The target is a Bacterial SCP orthologue domain-containing protein from Mycobacteriales.

Target sequence: MASRRSADPAKTLEAVSAVADWLRDPQRESPARAQLAEAVRLTARTLAAVAPGASVEVRVPPFVAVQCISGPKHTRGTPPNVVETDARTWLLLATGLLDIADAGASVQMSGSRAAEVAHWLPVVRIDP

Starting minibinder, 63 residues: EEWYAGYSPLDKELVNAMFAASEIRRLLRSGSIKSEKDRKIARKQLKEFRKLFEENGIEYEFN

The predicted pose of the binder on its target:
Amino acid sequence: MASRRSADPAKTLEAVSAVADWLRDPQRESPARAQLAEAVRLTARTLAAVAPGASVEVRVPPFVAVQCISGPKHTRGTPPNVVETDARTWLLLATGLLDIADAGASVQMSGSRAAEVAHWLPVVRIDP
Amino acid sequence: EEWYAGYSPLDKELVNAMFAASEIRRLLRSGSIKSEKDRKIARKQLKEFRKLFEENGIEYEFN
Repeated sequence: MASRRSADPAKTLEAVSAVADWLRDPQRESPARAQLAEAVRLTARTLAAVAPGASVEVRVPPFVAVQCISGPKHTRGTPPNVVETDARTWLLLATGLLDIADAGASVQMSGSRAAEVAHWLPVVRIDP
Repeated sequence: EEWYAGYSPLDKELVNAMFAASEIRRLLRSGSIKSEKDRKIARKQLKEFRKLFEENGIEYEFN
């Protein structure tokens, strides 16, 4: 059962829909910080709920850092598994508008398991 | 431009705080902080970061 960190799917879709025009075309008016933050939080919570664990950290500074994906936590002497993106790139990945294979330098990954996050994306779909 | 270009001074401070909290958590989990005194200081710092993030709507998982 999901804890306090789960996200309501309807509220997640609503939050993402509120910024979707900007996700499709960055030339459109940028969302308010609160709208952007809400979409990022709810999609990150959704990832953590569908892929629970502590093997990989997903960071979308400054809004969230969540743990996900089962397996051993970071062990002494090994690089941590981290996926880091800006907010727009995260939302493009989370909604399926961008395939992680096409994200290039917009997604920074470290550690041998970070790329496994791709198995759990997208967490919510919207139309292109 | 830098990936956080256009961030307010507060948001830049929050980004730096997030990175500091992540490093402290990593050091605690790896056992790199040997002294119990220093571990207590580090845990106190994480509690302060948690308060800062909650006050500013930042979701940071400290587990």

Every structure and every effect on binding below is a computational prediction, not a measurement.

Round 1 makes two edits to the binder, S30T and I58V. Predicted binding goes up. Position 30, in the binder's second helix, has no lasting contact with the target as either serine or threonine. In a binder loop, I58 rests against the target's P62 and F63, whereas valine, one carbon smaller, only grazes them. These contacts don't explain the gain, and neither edit can be credited alone. Both carry forward, and this variant becomes the incumbent, the best design so far.

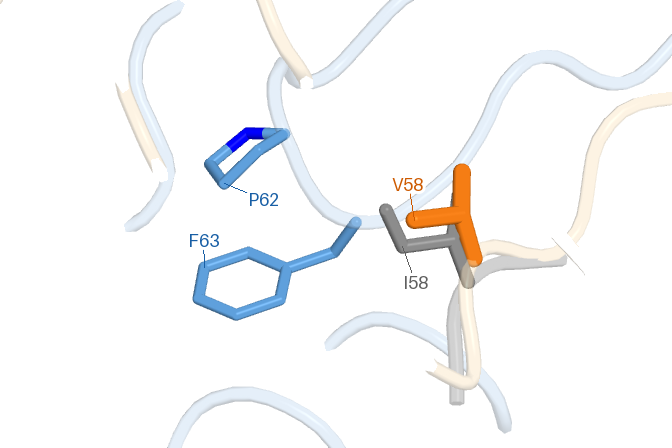
Binder edit I58V, with the old side chain in gray, the new one in orange and target residues P62 and F63 in blue. Dashes in these pictures mark polar contacts in a single prediction; the text goes by what most predictions agree on, which may be fewer bonds.

In round 2, the interaction made by the E59K variant loses a great deal of predicted strength against the incumbent. E59 sits on the binder's strand, where it forms salt bridges with the target's R5 and R45, lies against R41 and V64, and pairs its backbone with F63 and A65. With lysine there, the binder cannot be placed on the target with confidence. The likely cause is the charge reversal, which brings a positive group into a cluster of arginines. E59 stays.

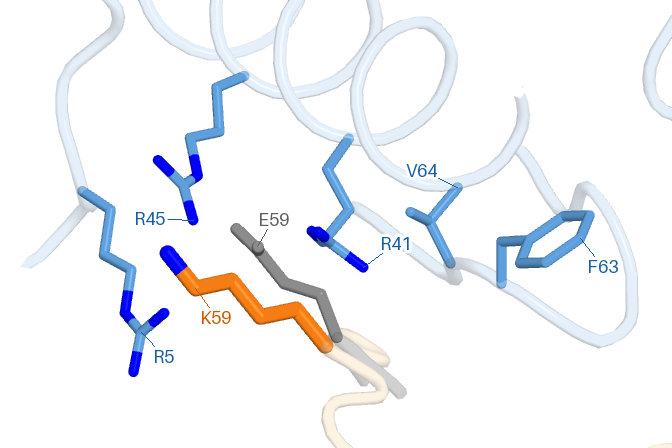
E59K laid onto the earlier design's pose, with target residues R5, R41, R45, F63 and V64.

Round 3's F19A yields a binder that is expected to grip the target more firmly than the incumbent does. F19, in the second helix, presses against the target's P61 and E84, while alanine just brushes target R59. Nearby, binder L14 takes over from V15 against the target's P62, and binder S22 gains a hydrogen bond to target E57. Binder R29 also comes close to the like-charged target K73. Perhaps the bulky ring keeps the helix from settling, so that removing it is worth more than its contacts. F19A is kept.

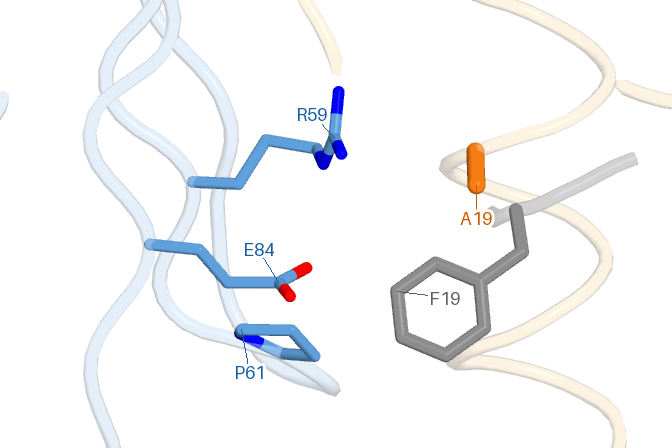
F19A beside target residues R59, P61 and E84.

With R26T and V58Y applied in round 4, modelled binding to the target is sharply reduced. In the incumbent, R26 on the second helix leans on the target's H74 and P80, and loop residue V58 touches target P62. The variant has no reliable pose, so there are no new contacts to inspect. Tyrosine may be too large for the space at 58, and threonine is a poorer helix former than arginine, but this round cannot separate the two effects. Both edits are dropped.

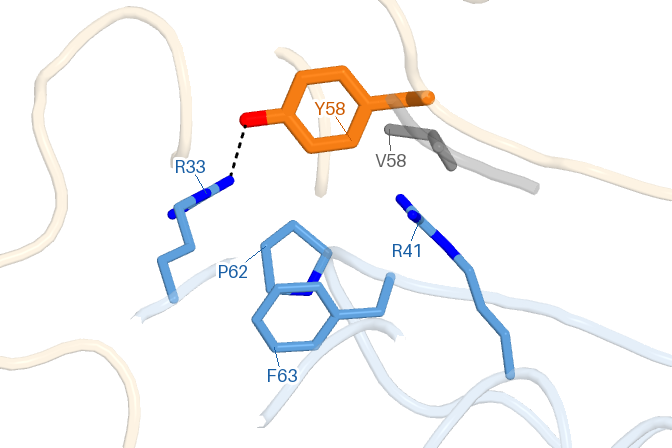
V58Y with the target's R33, R41, P62 and F63.

In round 5 the binder is altered by D11N, and its predicted grip on the target is greatly loosened. D11, in the second helix, makes a salt bridge with the target's R33 and sits against P62. With asparagine, no convincing bound arrangement emerges. Because asparagine is almost the same size and shape as aspartate, the result points to the negative charge as the feature that matters. The incumbent keeps D11.

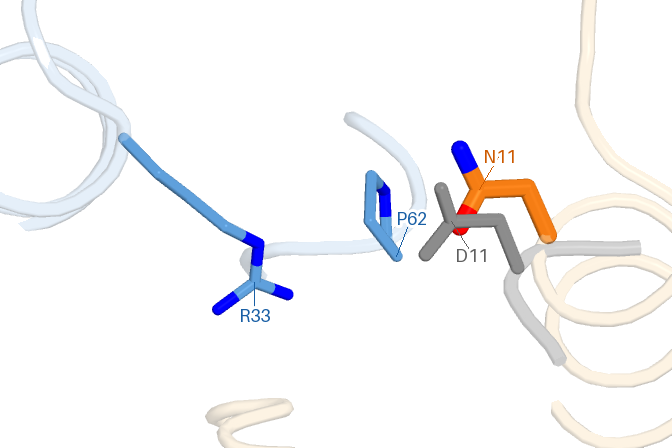
D11N next to target residues R33 and P62.

Round 6 tries E59D, and computed binding goes down. Aspartate preserves the strand's backbone pairing, the salt bridge to target R45 and the contacts with target R41 and V64. It no longer reaches the target's R5, however, and neighbouring binder residue V58 comes away from target P62. The charge is the same but the side chain is one methylene shorter, which suggests that reach counts here too. The edit is not kept.

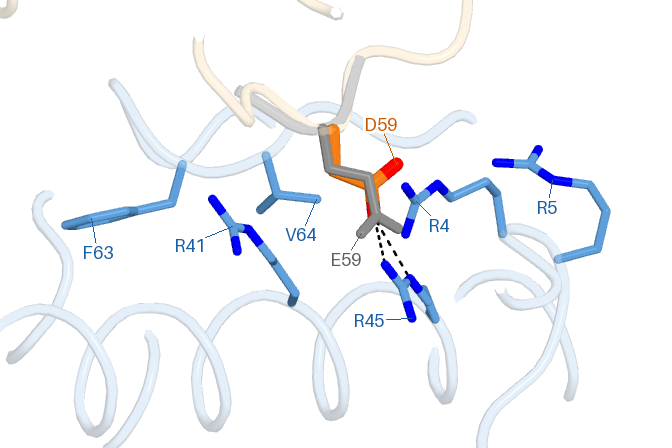
E59D among the target's R4, R5, R41, R45, F63 and V64.

The interaction made by round 7's R25S variant is predicted to lose strength against the incumbent. R25 extends from the second helix to form a salt bridge with the target's E57, while serine holds on to nothing. The binder shifts its pose: its V15 replaces L14 against target P62, its Y60 hydrogen bonds to target E57, and its E59 loses touch with target R41. The new contacts apparently do not make up for the missing charge pair, so R25 remains.

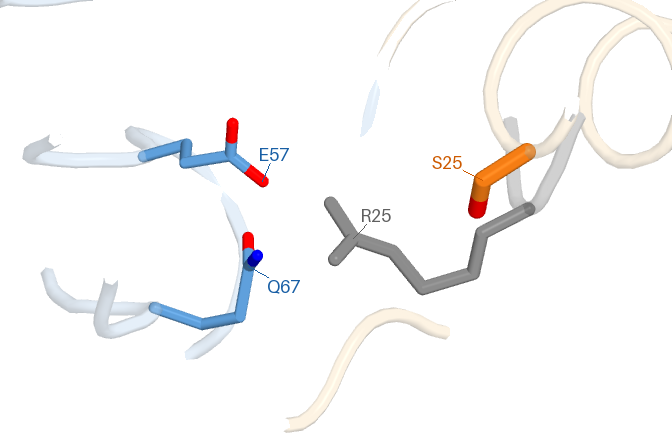
R25S with target residues E57 and Q67.

In round 8, E59Y yields a binder that, compared to the incumbent, is modelled to grip the target less firmly. Tyrosine keeps the backbone hydrogen bonds to target F63 and A65 and lies against target R4, R41, R45 and V66. Binder M18 even adds contacts with target R59 and A65. But glutamate's salt bridges are gone, and a neutral ring laid across arginines seems a poor substitute for a carboxylate paired with them. The incumbent stands.

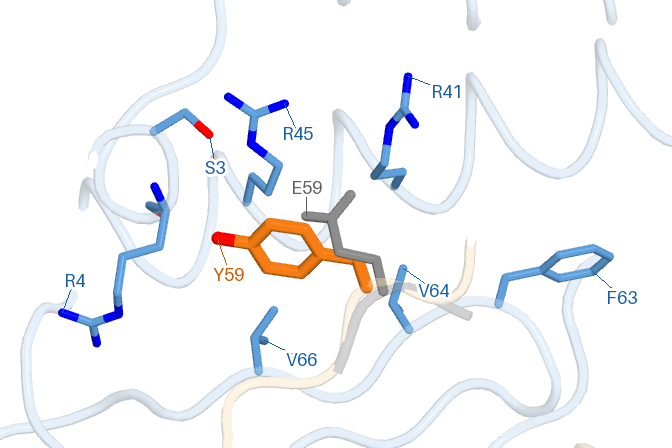
E59Y and surrounding target residues, including R4, R41, R45 and V66.

With E59F applied in round 9, binding is expected to be much reduced. Phenylalanine also retains the strand pairing, and it contacts the target's R41, R45, V64 and V66. Like tyrosine, it cannot form salt bridges. It also lacks tyrosine's hydroxyl, which may be why it fares worse in such polar surroundings, although the contacts alone don't account for the difference. This edit is set aside.

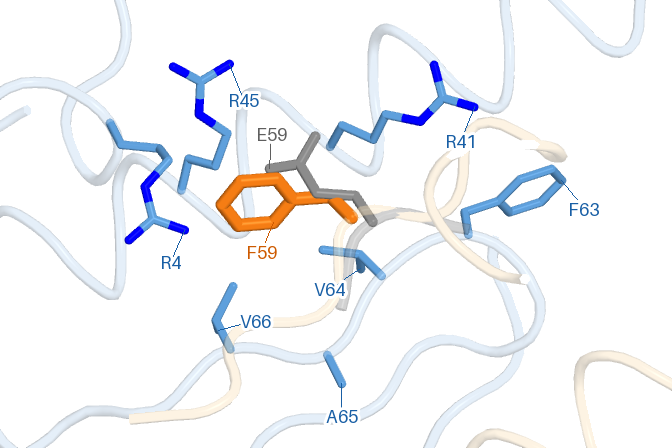
E59F and surrounding target residues, including R41, R45, V64 and V66.

Round 10 alters the binder by R26L and E61V. Its computed grip is thereby loosened by a wide margin. Before the edits, helix residue R26 contacts the target's H74 and P80, while strand residue E61 hydrogen bonds to the backbone of target A65 and Q67 and rests against Q67. Afterwards, the binder's placement is too uncertain to read. Both edits swap a charged side chain for a hydrophobic one, and valine has no side-chain group for hydrogen bonding, but either or both could be responsible. Neither is retained.

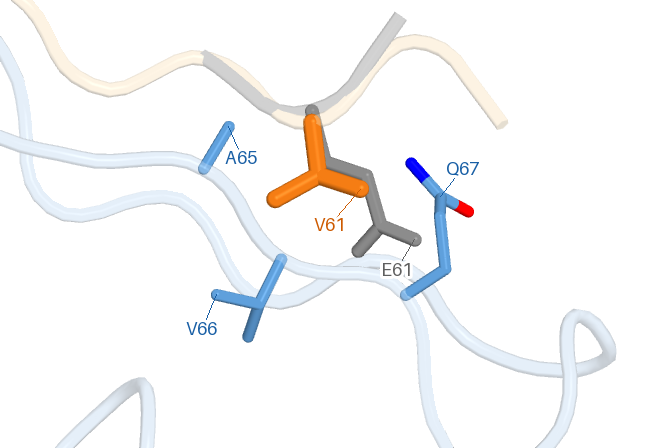
E61V alongside the target's A65, V66 and Q67.

Round 11 pairs L14F with V15I, and predicted binding goes down steeply. These neighbours in the second helix keep their partners, with position 14 on the target's P62 and position 15 on P61. Binder M18 also gains a contact with target A65, so the contacts offer no clear reason for the drop. Both side chains grow, and one possibility is that the helix has little room for more bulk over these prolines. L14 and V15 stay.

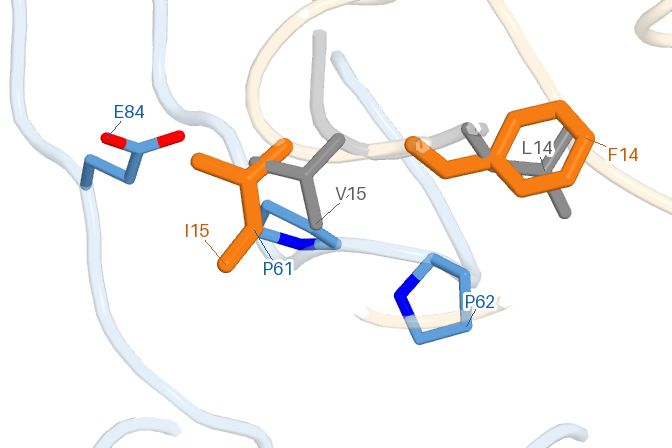
L14F and V15I with target residues P61, P62 and E84.

In round 12, the interaction made by the E61T variant loses modelled strength against the incumbent. Threonine maintains the strand's backbone pairing with target A65 and still touches target Q67. Glutamate's hydrogen bond to the Q67 backbone, though, is exchanged for one to the A65 backbone. Threonine generally suits strands, so the cost more plausibly comes from that exchange or from losing the negative charge. The edit is discarded.

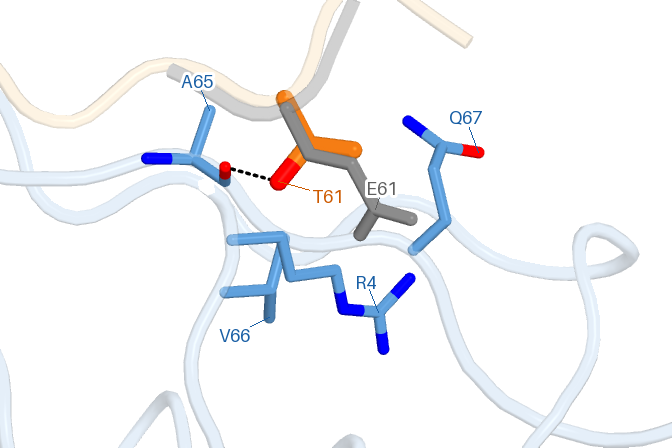
E61T with the target's R4, A65, V66 and Q67.

Round 13's R29K yields a binder predicted to hold the target more firmly than the incumbent. R29, in the second helix, sits close to the target's K73, positive against positive. Lysine has the same charge but makes no persistent contact with the target, so the gain may come from easing that repulsion. It comes even though binder E61 loses its hydrogen bond to the backbone of target Q67. R29K joins the incumbent.

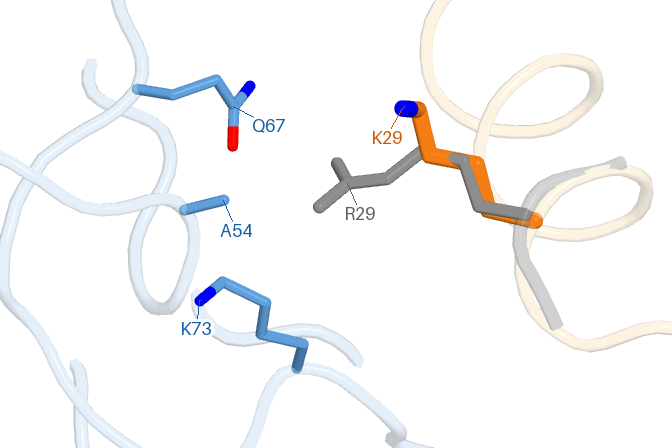
R29K with target residues A54, Q67 and K73.

With R26D applied in round 14, computed binding is enhanced. Arginine at this helix position lies against the target's P80, which aspartate scarcely reaches. Elsewhere, binder R25 gains a salt bridge with target E57, binder K29 hydrogen bonds to target Q67, and binder M18 meets target A65. Some contacts go, including the salt bridge from binder E59 to target R5. A reasonable reading is that an acid suits the target loop carrying K73 and R76 better than another positive charge does. The gain also shows that arginine is dispensable here, which casts more suspicion on V58Y and E61V in the earlier pairs without proving them responsible. R26D carries forward.

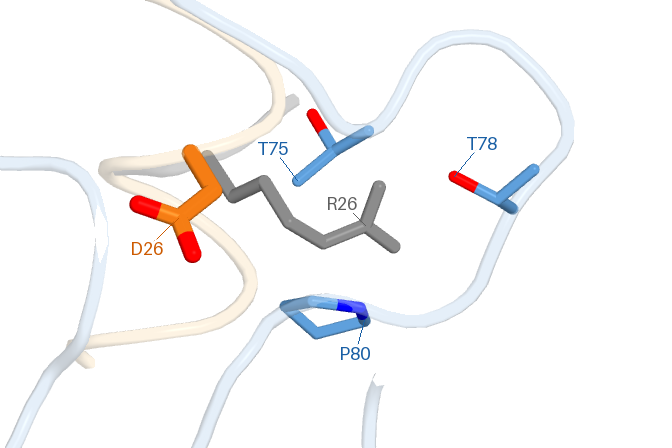
R26D near the target's T75, T78 and P80.

In round 15 the binder is altered by E1P and E61D, and its predicted grip is tightened. At the binder's N-terminus, E1 has no stable partner, whereas proline rests on the target's Q108. On the strand, E61 by now only skims target A65 and Q67, while aspartate pairs its backbone with A65 and both touches and hydrogen bonds to Q67. Binder W3 also settles against target S106 and hydrogen bonds to its backbone. On the other hand, binder K29 loses its bond to target Q67, and binder R25 nears the like-charged target K73. The benefit could come from either end of the chain, and both edits are kept.

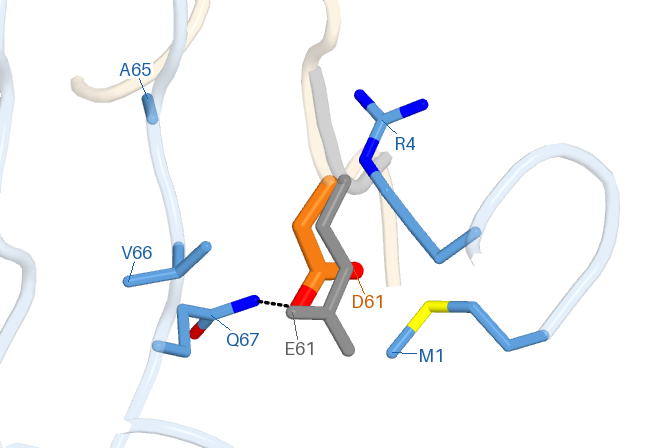
E61D with target residues M1, R4, A65, V66 and Q67.

Round 16 tries E59R, and expected binding falls a long way. The incumbent's E59 has a salt bridge with target R45, contacts with target R41 and V64, and backbone pairing with target F63 and A65. Arginine leaves the binder without a dependable pose, just as lysine does. Repulsion from the target's arginines is again the simplest explanation, and the edit is rejected.

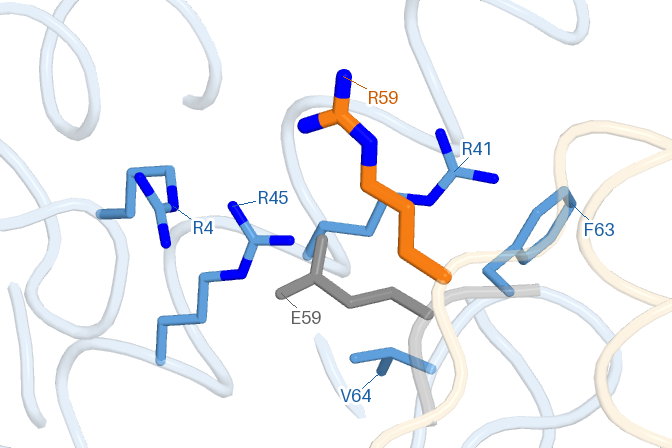
E59R among the target's R4, R41, R45, F63 and V64.

The best design overall is the one from round 15. It carries E1P, F19A, R26D, R29K, S30T, I58V and E61D, has a confidently modelled interface, and is predicted to bind far better than the starting design.

Final sequence: PEWYAGYSPLDKELVNAMAAASEIRDLLKTGSIKSEKDRKIARKQLKEFRKLFEENGVEYDFN

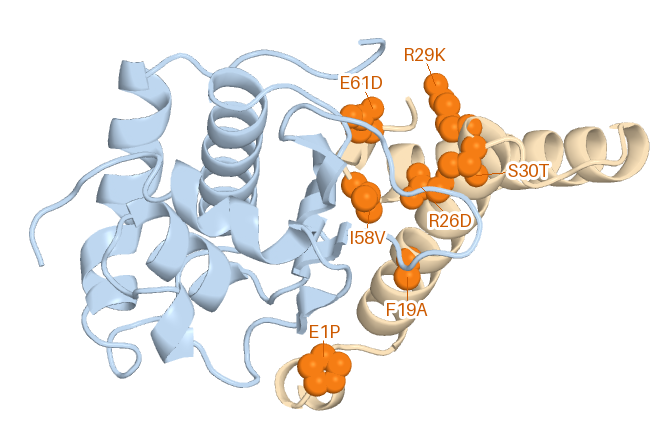
The whole final complex, with the target in pale blue, the binder in pale orange and the side chains that differ from the start as orange spheres.

For this target, the predictions favor a binder with well-matched charges on a helix and a short strand. The strand pairs its backbone with the target's F63 and A65 and does best with glutamate at binder position 59, facing target R45. Aspartate or tyrosine there weakens predicted binding, and phenylalanine, lysine or arginine weakens it greatly. At binder position 61, glutamate does better than threonine, and the best design has an aspartate hydrogen bonded to target Q67, though that edit is never tested alone.

On the binder's helix, the predictions favor aspartate at 11 for target R33 and arginine at 25 for target E57, with S22 hydrogen bonding to target E57 and R59. Near the target's K73, they prefer aspartate at 26, which forms a salt bridge with it in the final model, and lysine over arginine at 29.

Around the target's P61 and P62, the favored helix face is hydrophobic and modest in size, made of binder L14, V15 and M18 with a small alanine at 19. Binder W3 and Y7 also contact this patch, though neither is varied. The things to avoid are a positive charge at 59, loss of the charges at 11 and 25, and an aromatic ring at 19. Extra bulk at 14, 15 or 58 also looks risky, although that evidence comes only from paired edits.